Biochemist: The target is a DUF6894 domain-containing protein from Methylobacterium durans: MKTPRYFIDLHDGSGLLRDDEGFELPDEEAARGKLTSILGRVAREFLPDTDQQVFTAAVRDQTGKVILRARLSLEVERTN

The starting antibody Fv, numbered sequentially along its heavy (HC) and light (LC) chains, is: VH: EVKLQESGPSLVKPSQTLSLTCSVTGDSITRRAWSWIRQFPGNRLEYMGFVSSGGRTKYNPSLKSRISITRDTSKNQYYLDLNSVTTEDTAVYYCANQRLSYWGQGTTVTVSS VL: DIELTQSPATLSVTPGNSVSISCRASQSDDLSGPHNLLFWYQQKSHESPRLLIKYVSKLESGIPSRFSGSGSGTDFTLSINSVETEDLAVYFCQQARNGLSTFGGGTKLEIK

A model of the two together, with the target as the first chain:
Amino acid sequence: MKTPRYFIDLHDGSGLLRDDEGFELPDEEAARGKLTSILGRVAREFLPDTDQQVFTAAVRDQTGKVILRARLSLEVERTN
Amino acid sequence: EVKLQESGPSLVKPSQTLSLTCSVTGDSITRRAWSWIRQFPGNRLEYMGFVSSGGRTKYNPSLKSRISITRDTSKNQYYLDLNSVTTEDTAVYYCANQRLSYWGQGTTVTVSS
Amino acid sequence: DIELTQSPATLSVTPGNSVSISCRASQSDDLSGPHNLLFWYQQKSHESPRLLIKYVSKLESGIPSRFSGSGSGTDFTLSINSVETEDLAVYFCQQARNGLSTFGGGTKLEIK
Repeated sequence: MKTPRYFIDLHDGSGLLRDDEGFELPDEEAARGKLTSILGRVAREFLPDTDQQVFTAAVRDQTGKVILRARLSLEVERTN
Repeated sequence: EVKLQESGPSLVKPSQTLSLTCSVTGDSITRRAWSWIRQFPGNRLEYMGFVSSGGRTKYNPSLKSRISITRDTSKNQYYLDLNSVTTEDTAVYYCANQRLSYWGQGTTVTVSS
Repeated sequence: DIELTQSPATLSVTPGNSVSISCRASQSDDLSGPHNLLFWYQQKSHESPRLLIKYVSKLESGIPSRFSGSGSGTDFTLSINSVETEDLAVYFCQQARNGLSTFGGGTKLEIK
């Protein structure tokens, strides 16, 4: 059986990390889980103590089409 | 362009506190997390800890309660205090951002009687 | 605790030849492929470390294309194609975990 391949690109605030290797994952639901896992893990590493940061990630399928995007953002606002 | 510059004494006696300052220009220290790293004779690097944009700290367990990282946001500076030093604390001390993409020039601290 | 083991400790090479430096992590960072939190630094004599490669294989801006990185999980490699005399330095790998970092012991590259 041939497992679909998905590519997960990441913007970590310092530029695009393009995934040229990809992941063999059984379906889009698995790709979604991988997307959010990567995004959360990277954010946990680099986000916890900034007042403003955006991380984005995207899943591309084998045709090169972006099928999912995710955004994780932090904005801390001082109130009067 | 973000620049970091370490300052402080080059010689500290055993059992004293080593105190260093990092002056940051080109960015506000409240916008990022900022780190201290040291390099021993023989090139080994040790990550010491960071202070977050919100002022919280996290330290290398190997330094336990000897280390304190603080900051003064009005001066755009952050600080390292290392208590009860021994000759094994002799190293080059660097300040850097948490992502380790901007580094100061380093300052040599010798712990000696 | 993560330990990074670099090998070899010292390399000696003639300009124009290629080299590879190995970095092995004692534990994975729970990511894989190009998302591993594994970074490479160059330190020339009397200078601070300089970031070369982010996320295993992504060259930092301004870094010559003769540098490349590869690997996944716990085994990573820095490669320098057609070494130049200016590449004389100590090279470090670094892994980030929980906001703290671990560095490899360094590999000294000597130019003949």

Structural biologist: All structures here are predicted, and every effect on binding is computed from them rather than measured.

Biochemist: After LC G99Q, in CDR-L3, does predicted binding go down?

Structural biologist: No, it goes up, so the substitution is kept. Glycine offers only a backbone hydrogen bond to target E45. Glutamine retains it, rests against E45 and hydrogen-bonds to the backbone of target R44, probably securing the loop against this helix. HC F50 and HC S52 also gain contact with target P48.

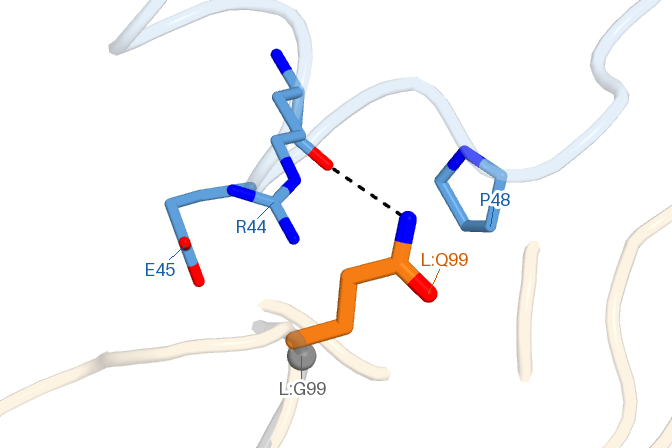
LC G99Q beside target R44, E45 and P48, with the old side chain gray, the new one orange and target residues blue. Throughout, dashed lines are the polar contacts of just the one model drawn; the text goes by what most predictions agree on, which may be fewer bonds.

Biochemist: Is the HC Q98T variant, in CDR-H3, predicted to bind more tightly than the best design so far?

Structural biologist: No, less tightly. Glutamine hydrogen-bonds to the backbone of target E45. Threonine seems too short to reach it and only grazes target D49.

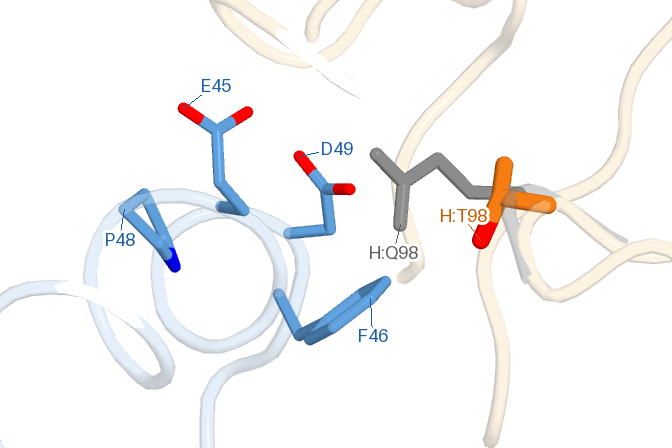
HC Q98T with target E45, F46, P48 and D49.

Biochemist: Could HC R99K, next door, weaken the modelled interaction?

Structural biologist: Yes, it likely weakens it greatly. Arginine forms a salt bridge with target D12, hydrogen-bonds to its backbone and lies against target F46. Lysine keeps only the F46 contact. Positive charge alone appears insufficient without arginine's reach and broad guanidinium group.

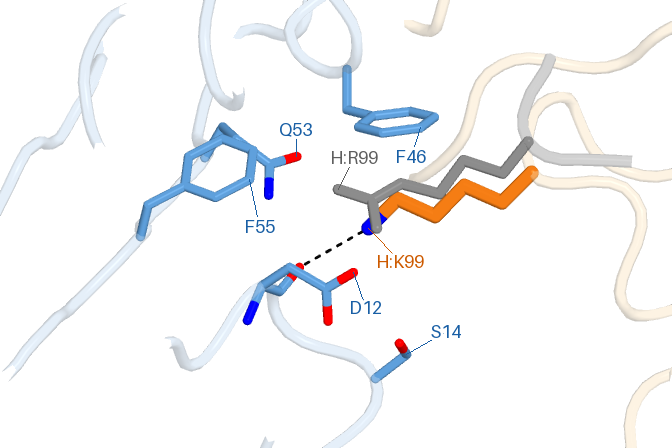
HC R99K with target D12, F46 and nearby residues.

Biochemist: Does computed binding drop after LC L31I, in CDR-L1?

Structural biologist: Yes, it drops. Leucine touches target I38 and R41, but isoleucine, which branches nearer the backbone, touches only R41. LC D29 gains a salt bridge to R41, while LC H35 trades target I8 and F23 for L10, suggesting that the loop settles into a poorer fit.

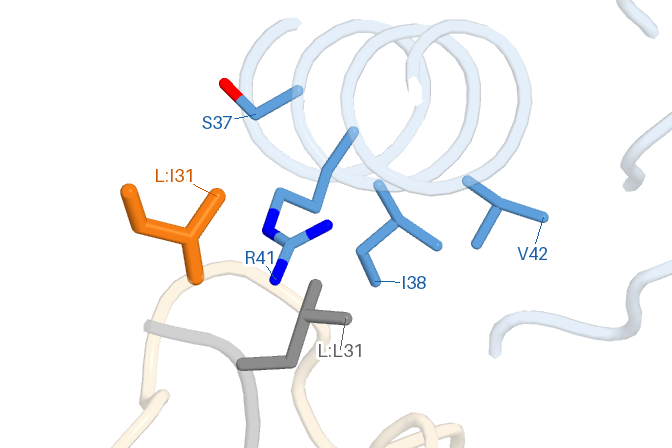
LC L31I with target S37, I38, R41 and V42.

Biochemist: Should we expect LC Y55K, in CDR-L2, to bind more tightly than the best design so far?

Structural biologist: No, far less tightly. Tyrosine covers target L10, D12 and L17 and hydrogen-bonds to D12. Lysine touches target L17 and F46 and makes a salt bridge to D12, but HC R99 loses its own bonds there. The ring may help hold that arrangement together.

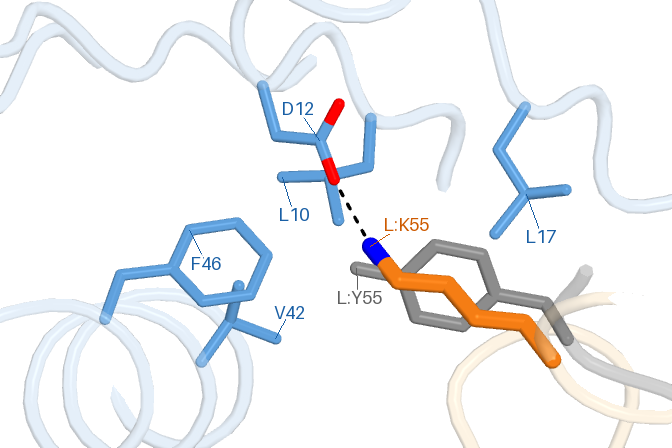
LC Y55K with target L10, D12, L17, V42 and F46.

Biochemist: Might LC R97Y, in CDR-L3, weaken predicted binding?

Structural biologist: Yes, it likely does. Arginine sits near the like-charged target R41, so replacing it could relieve repulsion, yet tyrosine merely brushes target E45. The contacts don't explain the decline.

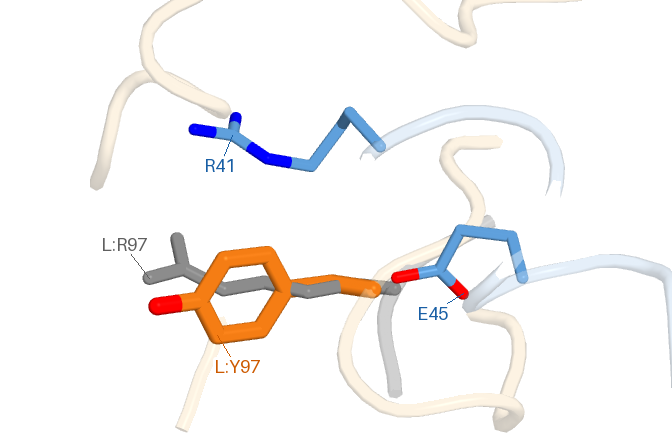
LC R97Y with target R41 and E45.

Biochemist: With LC D29G, in CDR-L1, does modelled binding fall?

Structural biologist: Yes, it falls. Aspartate's backbone hydrogen-bonds to target R41, whereas glycine makes no lasting contact. Even a backbone bond can depend on the side chain, perhaps here through loop shape or attraction to the arginine.

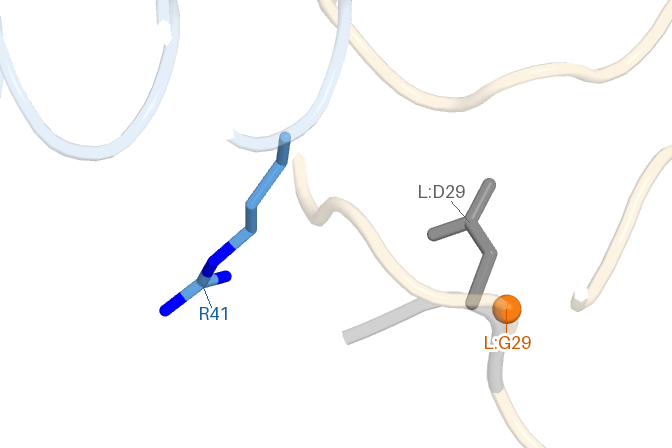
LC D29G with target R41.

Biochemist: Is LC Y55M predicted to bind more tightly than the best design so far?

Structural biologist: No, much less tightly. Of tyrosine's contacts, methionine keeps only target L17. HC R99 again lets go of target D12, this time bonding to target Q53. With no added charge to blame, losing the ring and hydroxyl looks like the problem shared with lysine.

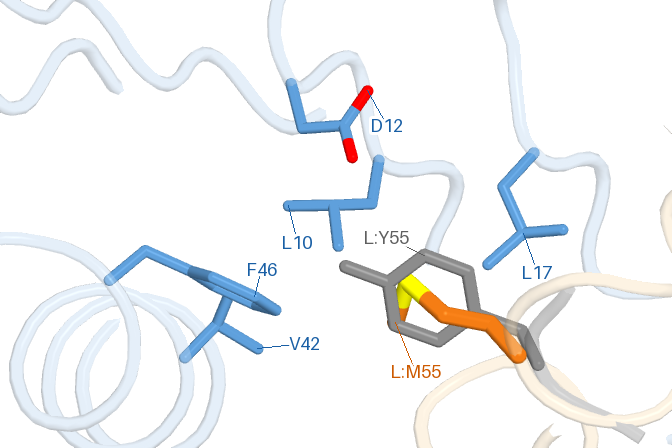
LC Y55M with target L10, D12, L17, V42 and F46.

Biochemist: Could LC A96P, in CDR-L3, weaken the computed interaction?

Structural biologist: Unlikely; it should strengthen it, and it joins LC G99Q in the best design so far. Alanine hardly meets target E45, while proline sits against it, although LC L37 loses its contact there. Proline's ring may also stiffen the loop in a useful shape.

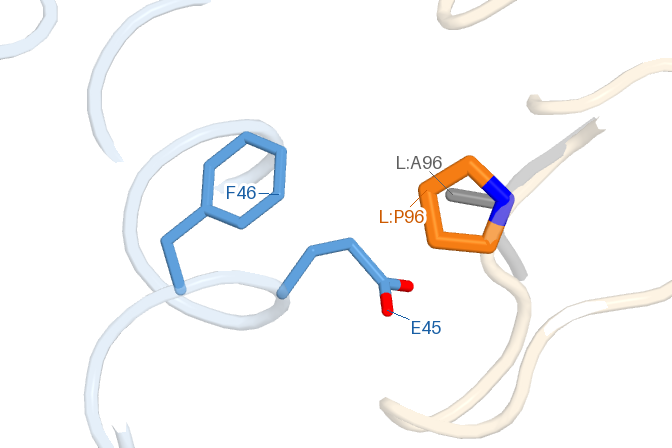
LC A96P with target E45 and F46.

Biochemist: After HC R99L, does predicted binding go down?

Structural biologist: Yes, sharply. In this design arginine forms salt bridges to both target D12 and D49. Leucine touches target F46 and D49 but can supply neither those bridges nor the hydrogen bond to D12's backbone. As with lysine, contact with F46 seems a poor substitute.

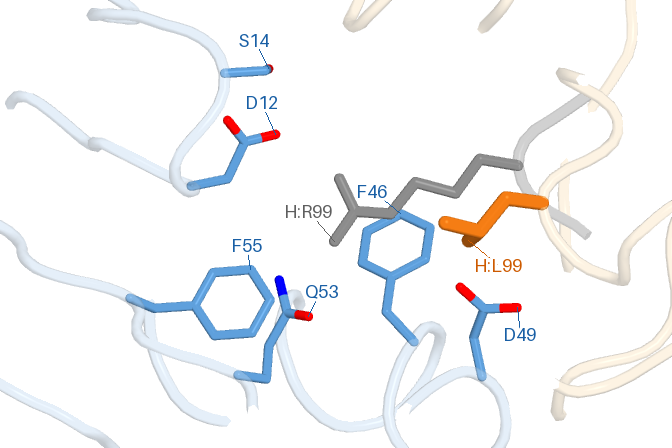
HC R99L with target D12, F46, D49 and nearby residues.

Biochemist: Does the modelled LC D29L variant bind more tightly than the best design so far?

Structural biologist: No, far less tightly. The backbone bond to target R41 gives way to a glancing touch, LC L31 loses target I38, and LC H35 loses target I8. New contacts with target E45 and F46 elsewhere don't compensate, so leucine probably unsettles CDR-L1.

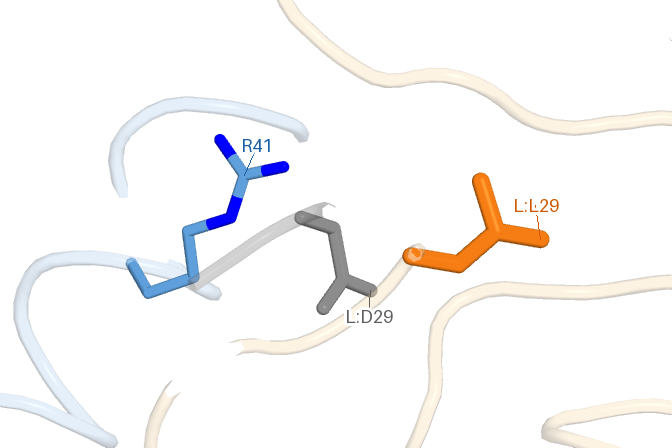
LC D29L with target R41.

Biochemist: Could LC D29P weaken the predicted interaction?

Structural biologist: Yes, it likely weakens it severely. Aspartate bonds to target R41, but with proline the complex cannot be placed reliably, so there are no new contacts to interpret. Its restricted backbone may not suit this loop.

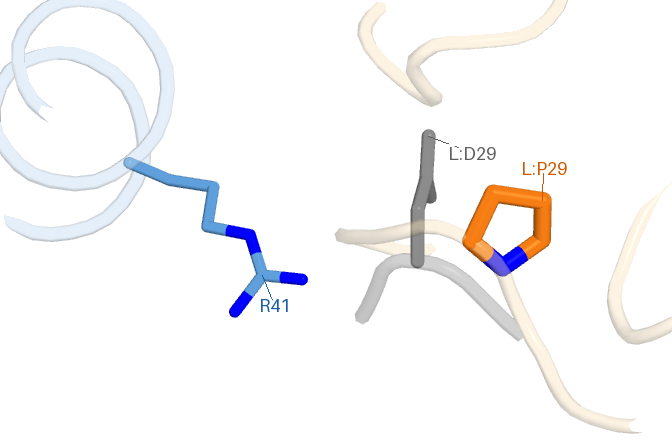
LC D29P with target R41.

Biochemist: Does computed binding decrease with LC H35M, also in CDR-L1?

Structural biologist: Yes, it decreases. Histidine nestles among target I8, D19, F23 and I38 and hydrogen-bonds to the I8 backbone. Methionine touches just target L10 and I38, and LC D29 loses its bond to target R41. This largely hydrophobic site seems to reward a ring that can also hydrogen-bond.

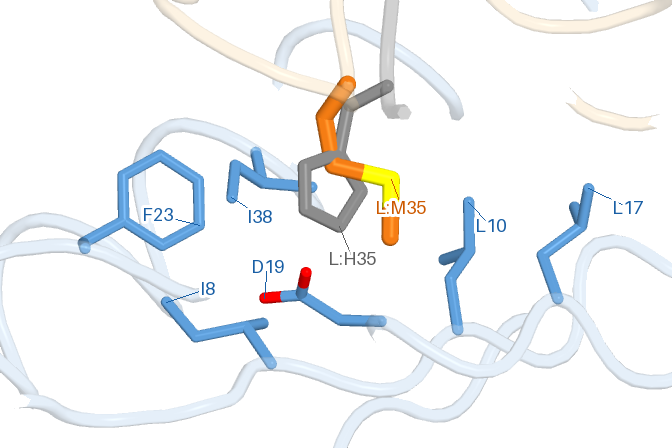
LC H35M with target I8, L10, L17, D19, F23 and I38.

Biochemist: In the step to HC S53I, in CDR-H2, is binding predicted to be tighter than in the best design so far?

Structural biologist: No, it is expected to be weaker. Serine hydrogen-bonds with target P48 and D51 and touches T50. Isoleucine keeps only T50, and HC A33 stops packing against target D49. A small hydroxyl-bearing residue probably fits this polar loop better.

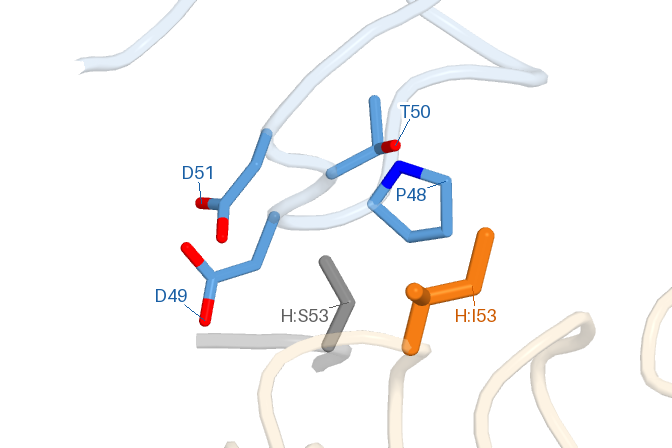
HC S53I with target P48, D49, T50 and D51.

Biochemist: Might LC R97I weaken modelled binding?

Structural biologist: Unlikely; it should stay similar, and arginine is retained. Like tyrosine, isoleucine removes the charge near target R41 and only skims target E45. Neither helps, so that repulsion is probably not limiting. The contacts don't show why tyrosine fares worse.

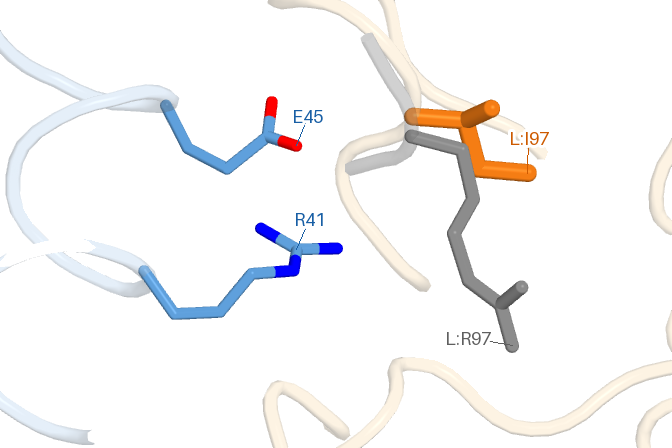
LC R97I with target R41 and E45.

Biochemist: After LC P96K, does predicted binding go down?

Structural biologist: Yes, it does. Lysine keeps proline's contact with target E45 and adds F46, but forms no salt bridge, and HC A33 loses its packing on target D49. Proline's rigidity may matter more than the extra contact.

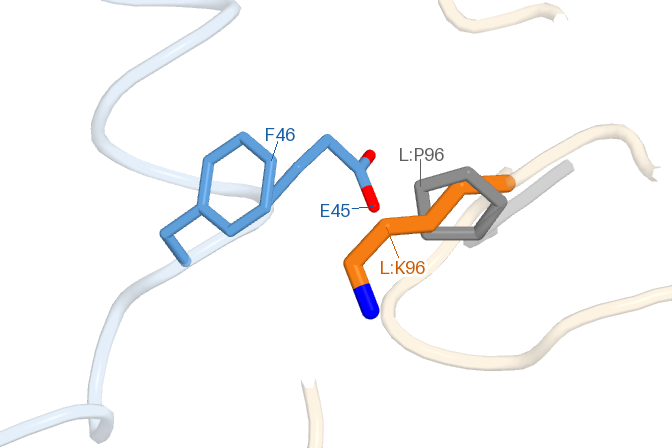
LC P96K with target E45 and F46.

Biochemist: Is HC Q98Y expected to bind more tightly than the best design so far?

Structural biologist: Yes, more tightly, and it is kept. Tyrosine preserves glutamine's hydrogen bond to the target E45 backbone, which threonine loses, and also lies against target F46, P48 and D49. It plausibly combines the necessary reach with a broad packing surface.

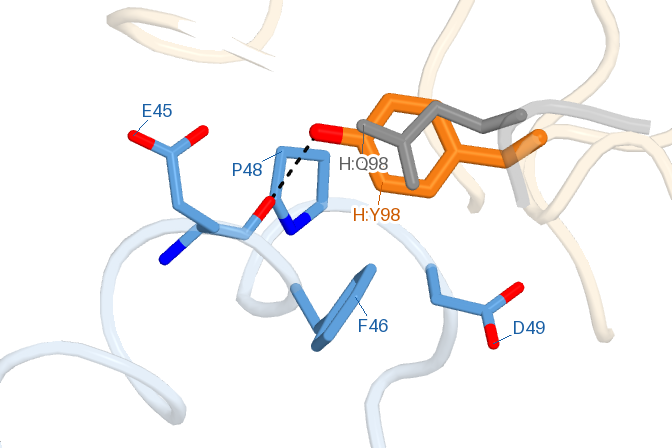
HC Q98Y with target E45, F46, P48 and D49.

Biochemist: Which design comes out best overall?

Structural biologist: The one with LC G99Q + LC A96P + HC Q98Y. It is predicted to bind far better than the start, with a confidently modelled interface: VH: EVKLQESGPSLVKPSQTLSLTCSVTGDSITRRAWSWIRQFPGNRLEYMGFVSSGGRTKYNPSLKSRISITRDTSKNQYYLDLNSVTTEDTAVYYCANYRLSYWGQGTTVTVSS VL: DIELTQSPATLSVTPGNSVSISCRASQSDDLSGPHNLLFWYQQKSHESPRLLIKYVSKLESGIPSRFSGSGSGTDFTLSINSVETEDLAVYFCQQPRNQLSTFGGGTKLEIK

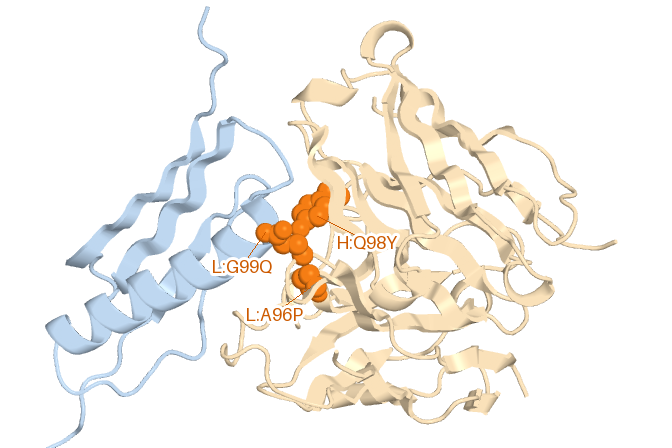
The whole final complex, with the target pale blue, the binder pale orange and side chains that differ from the start as orange spheres.

Biochemist: So what does this target want from a binder?

Structural biologist: The predictions favor arginine at HC 99 and tyrosine at LC 55, both engaging target D12, with the arginine also bridging to D49 and the tyrosine covering L10 and L17. In CDR-L1 they favor aspartate at 29 by target R41, leucine at 31 against I38, and histidine at 35 reaching the I8 backbone. HC 53 suits a small polar serine beside target P48 and D51.

The predicted gains all involve target E45 and its surroundings: a rigid proline at LC 96, and long side chains that hydrogen-bond to the target backbone, glutamine at LC 99 and tyrosine at HC 98. LC 97 tolerates isoleucine but not tyrosine. The predictions argue against trading hydrogen-bonding side chains for purely hydrophobic ones, shortening HC 98, disturbing CDR-L1, or adding lysine just because an acidic target residue is near.